User: The target is a UspA domain-containing protein with this sequence: MYDAVLIPVDLSATNDLVLEKAKSLARAGETEVTLLHVIEMLDDITLDDDPEFYEELRENAEKKITDWAEKLTEAGFDVTAEVKYGESGQGQEIVATARELPADLIVMRSHVVDPDESREQVGTVSHQVALFAPCSVLLVRS

The starting design is a 94-residue minibinder: REALEEAAEELTDEQLAALEEIAEAAVEILLEKGIDEEYYPEFPESVYDIFDNGEGVKLQEGEENGILYEVYLLSRDHAAVVAGNAILIVPLNN

Folding the sequences together gives this model.
């Protein structure tokens, strides 16, 4: 049974399945859950170049992730919500966060659906996380 | 493929027993979410791309509480437990 679960989220309306999976994996009152959103940095715009742009992204992400954290807290879980800037990339930041907590499980979606193909594919971020994570990674079909 | 099969043969009975325990624990986690009983253990081809080794080497298969699972070695450092609509990637040497 896992004690510390990291759930990276992309803030889309379709994250409800990942949250329900996290509820089924965690024990109420015993499992620490961290929801993490990593803001994708634009290649040619740094925090110094346009701090108001990134602050607005951060504020919007924090509102949404806090709403999800409240849903998990109402279900009885010990939940922390975090937003980080992905200066070195989203996958690398997820791995770094898992190491820092530490987490013993990462739960992610397994793919981005390609309408021109009939098969599931693992996305680039989940590929990096599965390869480099310091703990087990549960990939969930959406 | 031949290197991965050699790595699979180098696993000890203790390592294989540990993987079996991890697989059984993973299945218990999946039971809580209500596994779609129409799924069989499948290894999505895109997971093979992560580790650039083609198909993994099947180490174990089993059933726990009515759920079929399979365990594959993906590299010297990673295994996968496949059950229902989920794949658990397990680091072996961390």
């Amino acid at each position: 049974m896992y004690d510390a679960v990291l759930i990276p989220v992309d803030l889309s309306a379709t994250n409800d399945l990942v949250l329900e999976k996290a509820k089924s994996l965690a024990r109420a009152g015993e499992t620490e859950v961290t929801l993490l959103h990593v803001i994708e940095m634009l290649d040619d715009i740094t925090l110094d170049d346009d701090p108001e742009f990134y602050e607005e992204l951060r504020e919007n992400a924090e509102k949404k992730i806090t709403d999800w954290a409240e849903k998990l807290t109402e279900a009885g879980f010990d939940v922390t919500a975090e937003v980080k800037y992905g200066e070195s990339g989203q996958g690398q930041e997820i791995v770094a966060t898992a190491r820092e907590l530490p987490a013993d499980l990462i739960v992610m979606r397994s793919h981005v659906v390609d309408p021109d193909e009939s098969r599931e594919q693992v996305g680039t971020v989940s590929h990096q996380v599965a390869l480099f994570a310091p703990c087990s990674v549960l990939l969930v079909r959406s | 493929r031949e290197a991965l099969e050699e790595a699979a043969e180098e696993l000890t009975d203790e390592q294989l027993a540990a993987l079996e325990e991890i697989a059984e624990a993973a299945v218990e986690i999946l039971l809580e979410k209500g596994i779609d009983e129409e799924y069989y253990p499948e290894f999505p081809e895109s997971v093979y791309d992560i580790f650039d080794n083609g198909e993994g080497v099947k180490l174990q298969e089993g059933e726990e509480n009515g759920i079929l699972y399979e365990v594959y070695l993906l590299s010297r450092d990673h295994a996968a437990v496949v059950a229902g609509n989920a794949i658990l990637i397990v680091p072996l040497n961390n």

Where do they meet?

Reply: The binder's fourth strand pairs with a target strand. Binder Ile89, Ile87 and the loop residue Asn85 form backbone hydrogen bonds with target Val137, Leu139 and Arg141, respectively. The binder's third helix lies against target His127 and Leu131, and its second helix reaches target Tyr2. All structures and outcomes here are computed, with no measurements behind them.

User: The first round is p.Ile89Val. For binding, is it an upgrade or a downgrade?

Reply: Ile89 pairs through its backbone with target Val137. The mutation is predicted to be a sideways move, so the start remains the working design. Valine keeps that bond and contacts target Ala130, while binder His78 settles against target Leu131. Both isoleucine and valine suit strands, which probably explains the tolerance.

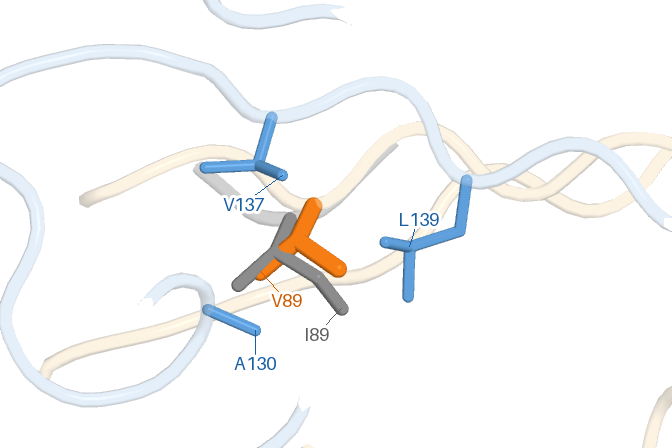
The p.Ile89Val site, with the old side chain gray, the new one orange, and target Ala130, Val137 and Leu139 blue. These views use one predicted model apiece and draw its polar contacts as dashes; the text follows the consensus of the predictions, so the two can differ.

User: Evaluate p.Ile50Thr: better binder, worse binder, or equivalent?

Reply: Ile50, in the third helix, rests against target Val122 and His127. The prediction is a far worse binder. No reliable placement emerges, but smaller, more polar threonine may cover that patch poorly.

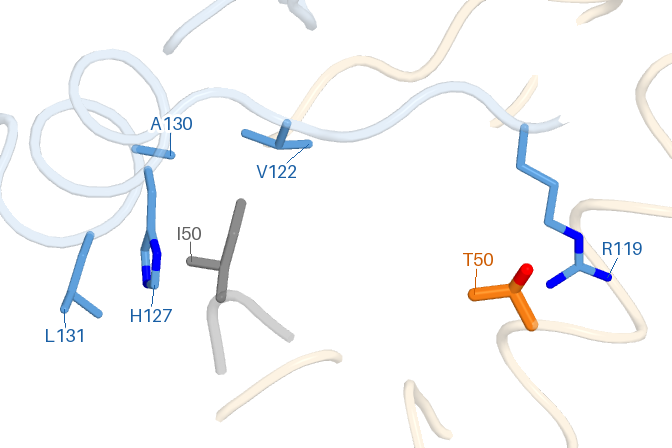
The p.Ile50Thr variant laid onto the earlier pose, with target Arg119, Val122, His127, Ala130 and Leu131.

User: Should I expect p.Ile29Trp with p.Leu88Ala to leave binding intact, or change it?

Reply: Ile29, in the second helix, contacts target Tyr2; Leu88, in the fourth strand, contacts target Ser136 and Leu138. Expect a large change for the worse, with no dependable model of the complex. Tryptophan could crowd the interface and alanine could leave a gap, but this round cannot separate them.

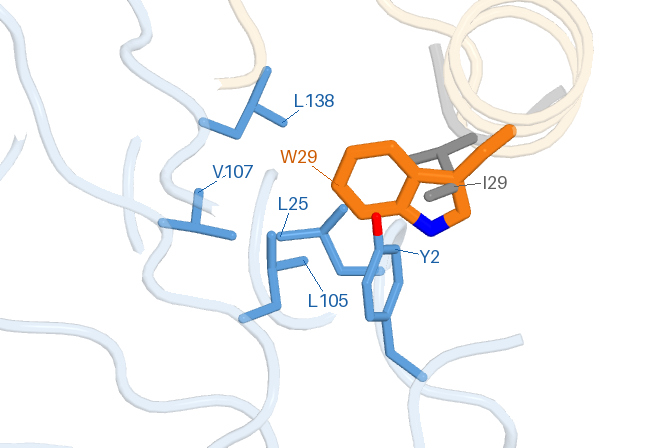
The p.Ile29Trp site with target Tyr2, Leu25, Leu105, Val107 and Leu138.

User: State whether p.Leu88Tyr is favourable or unfavourable for binding.

Reply: This replaces the same leucine over target Ser136 and Leu138, and is predicted to be strongly unfavourable. The binder's position becomes uncertain. A rigid ring with a hydroxyl may fit badly where leucine's branched shape fits well.

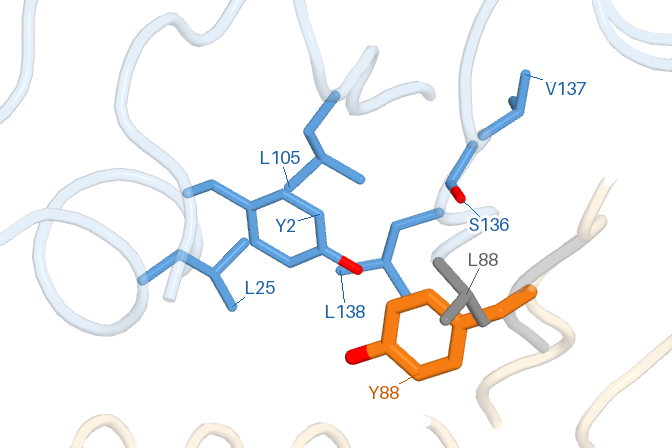
The p.Leu88Tyr variant laid onto the earlier pose, with target Tyr2, Leu25, Leu105 and Ser136 to Leu138.

User: Is binding better after p.Ile50Gln, p.Phe51Tyr and p.Asn85Ser, or not?

Reply: Ile50 meets target Val122 and His127, its helix neighbour Phe51 meets target Leu131, and Asn85 bonds to the backbone of target Arg141. Predicted binding is worse, and the new contacts cannot be assigned. Added polarity on the helix may weaken hydrophobic packing, as with threonine at position 50, though no mutation is isolated.

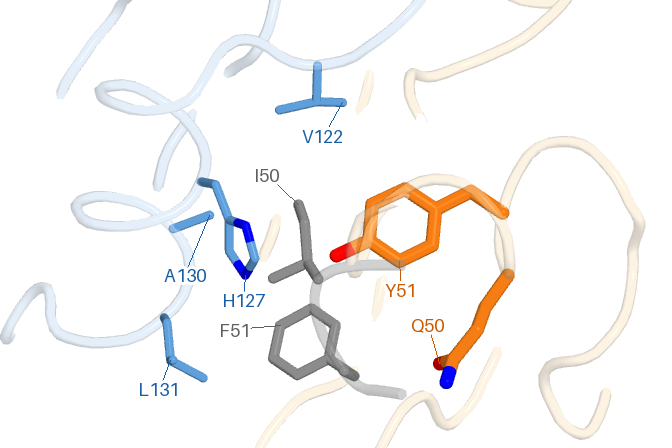
The p.Ile50Gln and p.Phe51Tyr sites laid onto the earlier pose, with target Val122, His127, Ala130 and Leu131.

User: Is complex formation favoured or disfavoured by p.Leu88Val with p.Ile89Thr?

Reply: Leu88 covers target Ser136 and Leu138, and Ile89 pairs with target Val137. Formation is computed to be heavily disfavoured, without a settled arrangement. Both replacements suit strands, so lost nonpolar bulk seems a likelier cause than backbone preference.

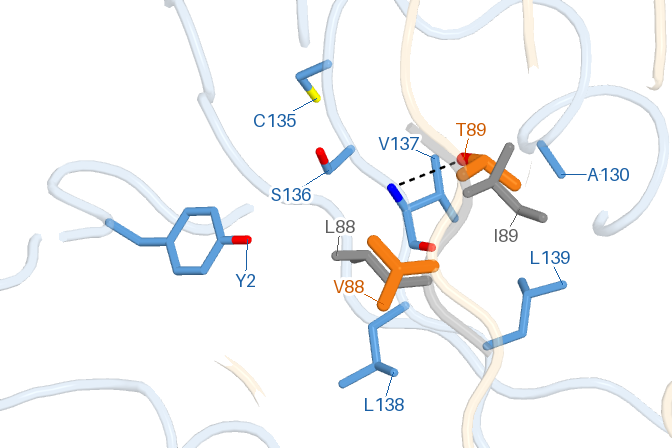
The p.Leu88Val and p.Ile89Thr sites with target Tyr2, Ala130 and Cys135 to Leu139.

User: Is p.Leu88Phe with p.Ile89His an upgrade or a downgrade?

Reply: These replace the same pair along target Ser136 to Leu138. The prediction is a large downgrade, with no trustworthy bound structure. The rings may be awkward beside the paired strands, and either could be responsible.

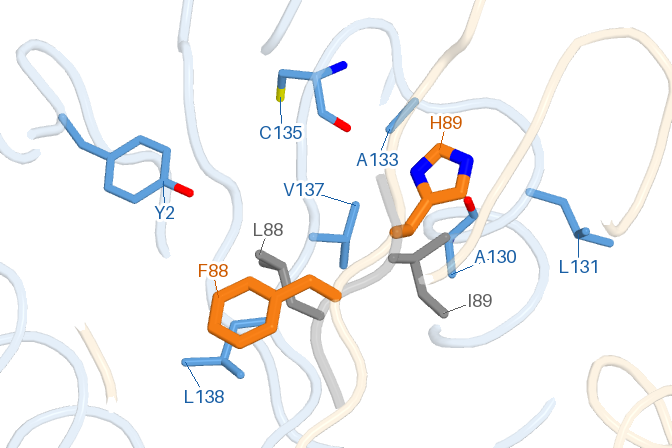
The p.Leu88Phe and p.Ile89His sites with target residues including Tyr2, Ala130, Val137 and Leu138.

User: Evaluate p.Leu88Ala alone: better, worse, or equivalent?

Reply: The side chain covering target Ser136 and Leu138 shrinks to a methyl group. This gives a far worse predicted binder that cannot be placed reliably. Alanine is therefore damaging even without p.Ile29Trp. Since tyrosine also fares badly, the position probably needs leucine's particular size and shape.

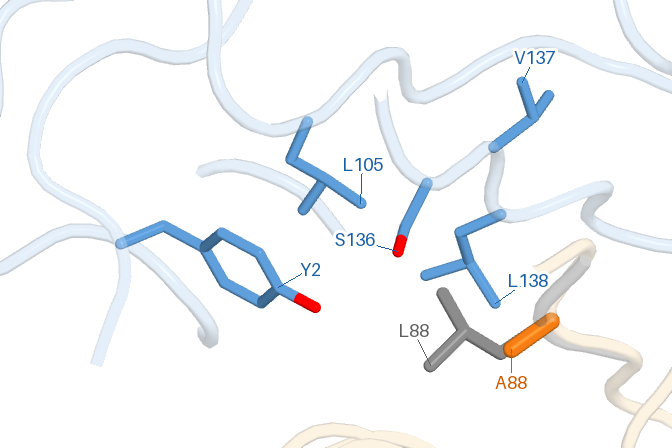
The p.Leu88Ala site with target Tyr2, Leu105 and Ser136 to Leu138.

User: Should p.Glu32His, p.Val47Phe and p.Ile89His leave binding intact, or change it?

Reply: Glu32, in the second helix, grazes target Ser24; Val47, in the third, has no lasting target contact; Ile89 pairs with target Val137. Expect much worse binding, with the geometry unresolved. His89 appears in another poor variant, which suggests a bad fit without proving one.

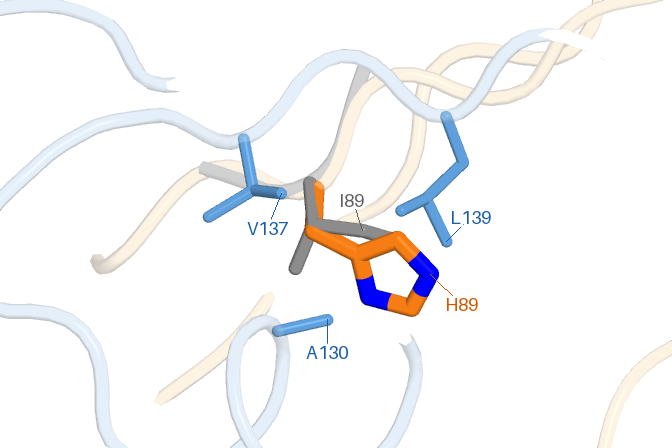
The p.Ile89His site with target Ala130, Val137 and Leu139.

User: Is p.Ile50Thr with p.Asn85Trp favourable or unfavourable?

Reply: Ile50 lies on target Val122 and His127, and Asn85 pairs with target Arg141. The combination is modelled as strongly unfavourable and yields no clear placement. Threonine already causes a large loss alone, so this says little about tryptophan.

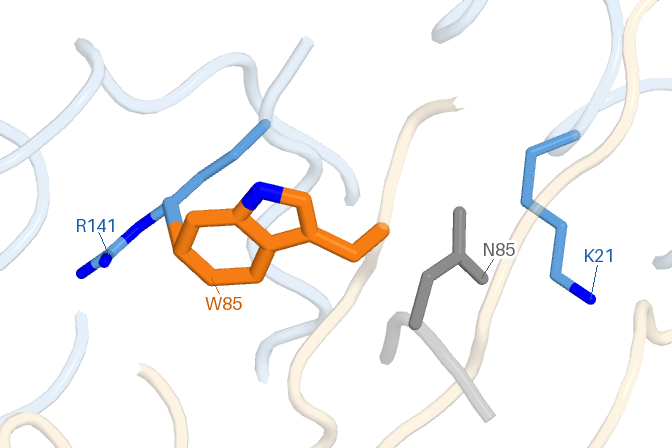
The p.Asn85Trp site with target Lys21 and Arg141.

User: Is binding better after p.His78Asp, or not?

Reply: His78, in the third strand, brushes target Ala130 and Leu131. Predicted binding is worse, and the arrangement is uncertain. Those residues lie near a helix's C-terminal end, where exposed carbonyl oxygens may make a negative charge unwelcome.

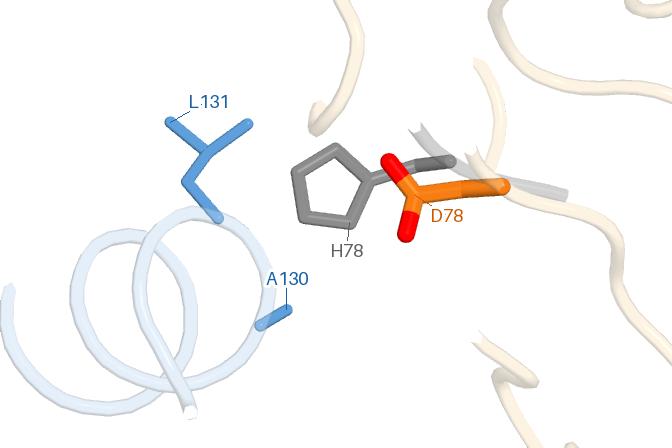
The p.His78Asp site with target Ala130 and Leu131.

User: Is complex formation favoured or disfavoured by p.Phe43Pro with p.His78Lys?

Reply: Phe43 sits in a loop without persistent target contact, while His78 skims target Ala130 and Leu131. Formation is predicted to be favoured, and both mutations enter the working design. Lys78 lies against target Leu131 and hydrogen-bonds to the backbone of target Ala133, plausibly suiting the helix end better than aspartate. Pro43 makes no regular contact but could stiffen its loop, so neither gets sole credit. The binder also sits differently, altering the contacts that later rounds start from.

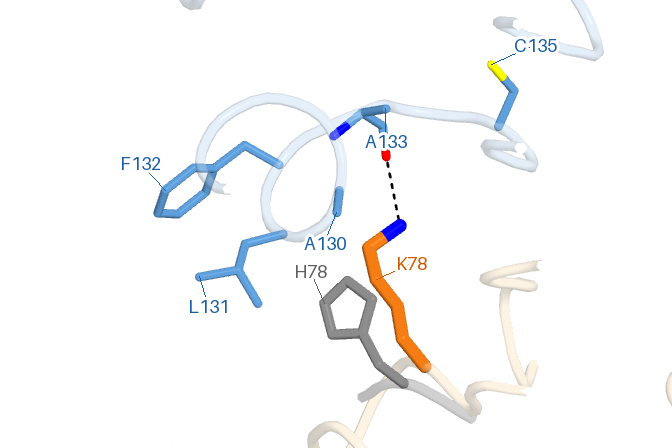
The p.His78Lys site with target Ala130 to Ala133 and Cys135.

User: Is p.Glu10Asp with p.Asn85Asp an upgrade or a downgrade?

Reply: Glu10, in a loop, now contacts target Leu17 and forms a salt bridge with target Lys21. Asn85 rests on target Arg141 and bonds to its backbone. The pair is a predicted downgrade. Asp10 loses those contacts, perhaps through shorter reach. Asp85 keeps the backbone pairing and bridges to Lys21, apparently without compensating. Binder Asp13 also loses its hydrogen bond to target Ser24, and binder Ile87 its packing against target Leu139.

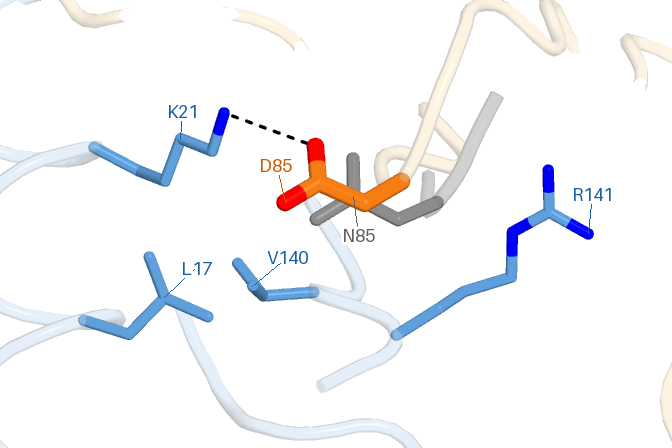
The p.Asn85Asp site with target Leu17, Lys21, Val140 and Arg141.

User: Evaluate p.Glu20Val, p.Glu45Gln and p.Leu74Ile together: better, worse, or equivalent?

Reply: Glu20, in the second helix, contacts target Tyr2; loop residue Glu45 makes a backbone hydrogen bond to target His127; Leu74, in the second strand, contacts target Leu131. The prediction is a better binder, and all three are carried forward. Val20 stays against Tyr2, while Gln45 and Ile74 only graze their partners. Binder Val47 gains contact with target Leu139 as binder Tyr48 and Ile89 lose it, and Tyr48 loses a hydrogen bond to target Ser126. A nonpolar residue may suit Tyr2's ring, but these contacts do not clearly explain the gain.

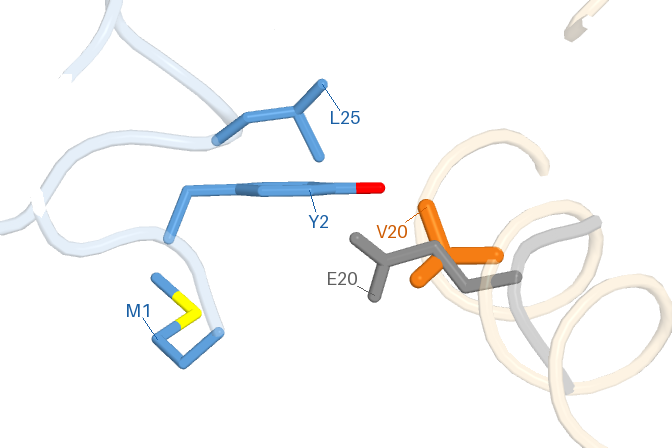
The p.Glu20Val site with target Met1, Tyr2 and Leu25.

User: On this working design, should p.Leu88Tyr leave binding intact, or change it?

Reply: Leu88 now rests on target Leu138. Expect a large change for the worse, again without a credible placement. The apparent need for leucine's shape survives the binder's repositioning.

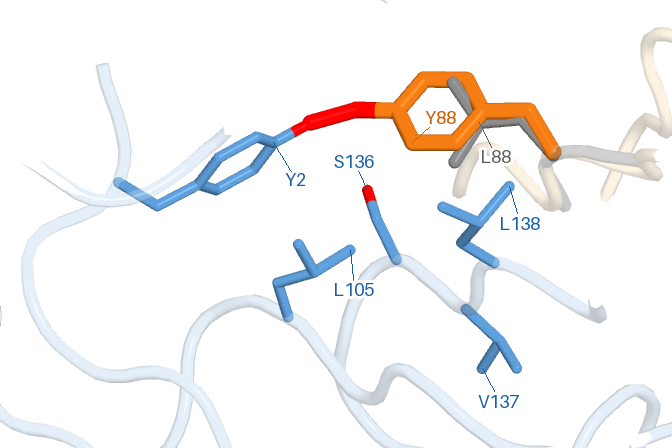
The p.Leu88Tyr site with target Tyr2, Leu105 and Ser136 to Leu138.

User: State whether p.Leu19Phe is favourable or unfavourable.

Reply: Leu19, in the second helix, has no sustained target contact. The mutation is predicted to be favourable and joins the working design. Phe19 only brushes target Leu138, but binder Val20 gains contacts with target Leu25 and Leu138, and binder Asp13 forms a salt bridge with target Lys21. Binder Leu11 loses its backbone bond to Lys21, and binder Leu16 its contact with Leu25. The larger ring may act indirectly, adjusting how the helix sits.

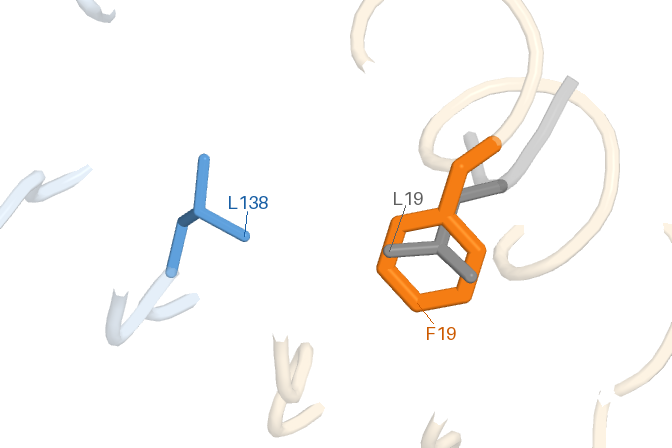
The p.Leu19Phe site with target Leu138.

User: Is binding better after p.Ala86Leu, or not?

Reply: Ala86, in the fourth strand, lightly touches target Leu138 and Leu139. Predicted binding is far worse. Leucine reaches target Lys21, Leu138 and Val140, but the binder shifts. Its bulk probably forces a poorer overall fit despite the added local contacts.

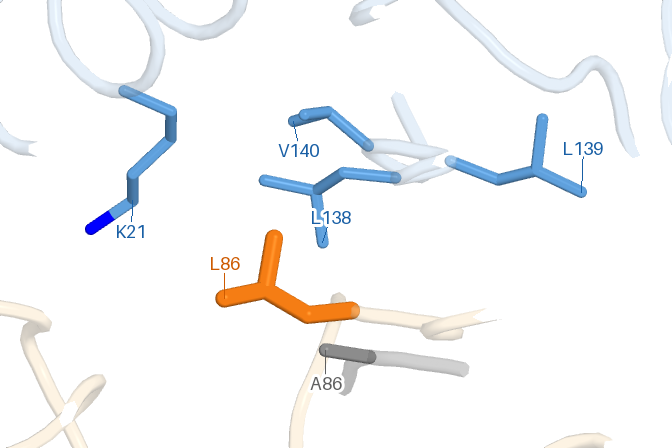
The p.Ala86Leu site with target Lys21 and Leu138 to Val140.

User: Is complex formation favoured or disfavoured by p.Phe51Trp?

Reply: Phe51, in the third helix, now lies against target Arg141. Predicted formation is about the same, so phenylalanine stays. Tryptophan keeps that contact and adds target Ser110 and Leu139. There seems to be room for it, though the contacts do not explain why it brings no benefit.

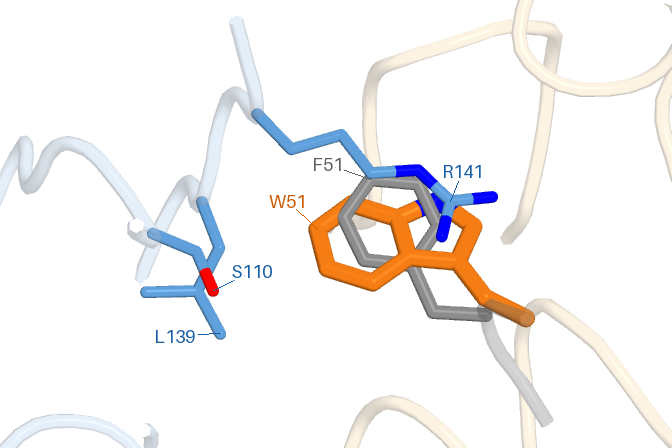
The p.Phe51Trp site with target Ser110, Leu139 and Arg141.

User: Which design is best overall?

Reply: The working design carrying p.Leu19Phe, p.Glu20Val, p.Phe43Pro, p.Glu45Gln, p.Leu74Ile and p.His78Lys. It is predicted to bind far better than the start, with a confidently modelled interface.

Its sequence is: REALEEAAEELTDEQLAAFVEIAEAAVEILLEKGIDEEYYPEPPQSVYDIFDNGEGVKLQEGEENGILYEVYLISRDKAAVVAGNAILIVPLNN

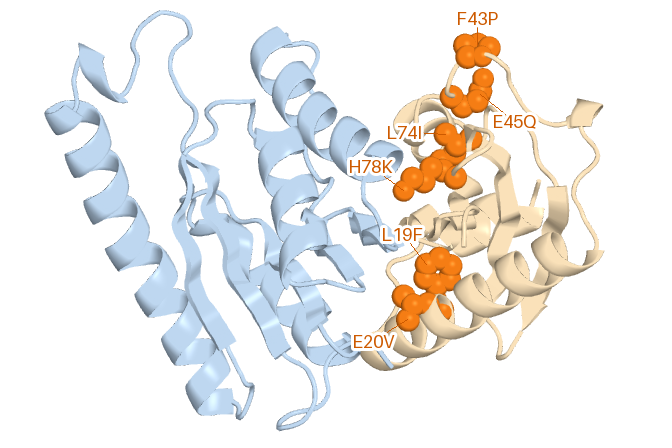
The final complex, target pale blue and binder pale orange, with side chains that differ from the start as orange spheres.

User: What does this target want from a binder?

Reply: The predictions favour backbone pairing from binder Asn85, Ile87 and Ile89 to target Arg141, Leu139 and Val137. Along that binder strand, they favour leucine at 88 over target Ser136 and Leu138, a small residue at 86, and isoleucine or valine at 89.

On one flank, nonpolar binder Leu16 and Val20 cover the patch around target Leu138, apparently helped by Phe19. Acidic binder Glu10 and Asp13 pair with target Lys21, and binder Glu24 hydrogen-bonds to target Tyr2 and Ser136.

On the other, binder Lys78 offers a long, positive side chain to the helix end at target Ala133. Binder Val47 covers target His127 and Leu139, and binder Tyr48 again bonds to target Ser126 in the final model. Target Arg141 meets an aromatic ring at binder position 51 and the charge of binder Asp52.

The predictions argue against alanine or tyrosine at 88, leucine at 86, aspartate at 78 and, at least in the starting arrangement, threonine at 50. Histidine at 89 and aspartate at 10 or 85 are also suspect, though they appear only alongside other mutations.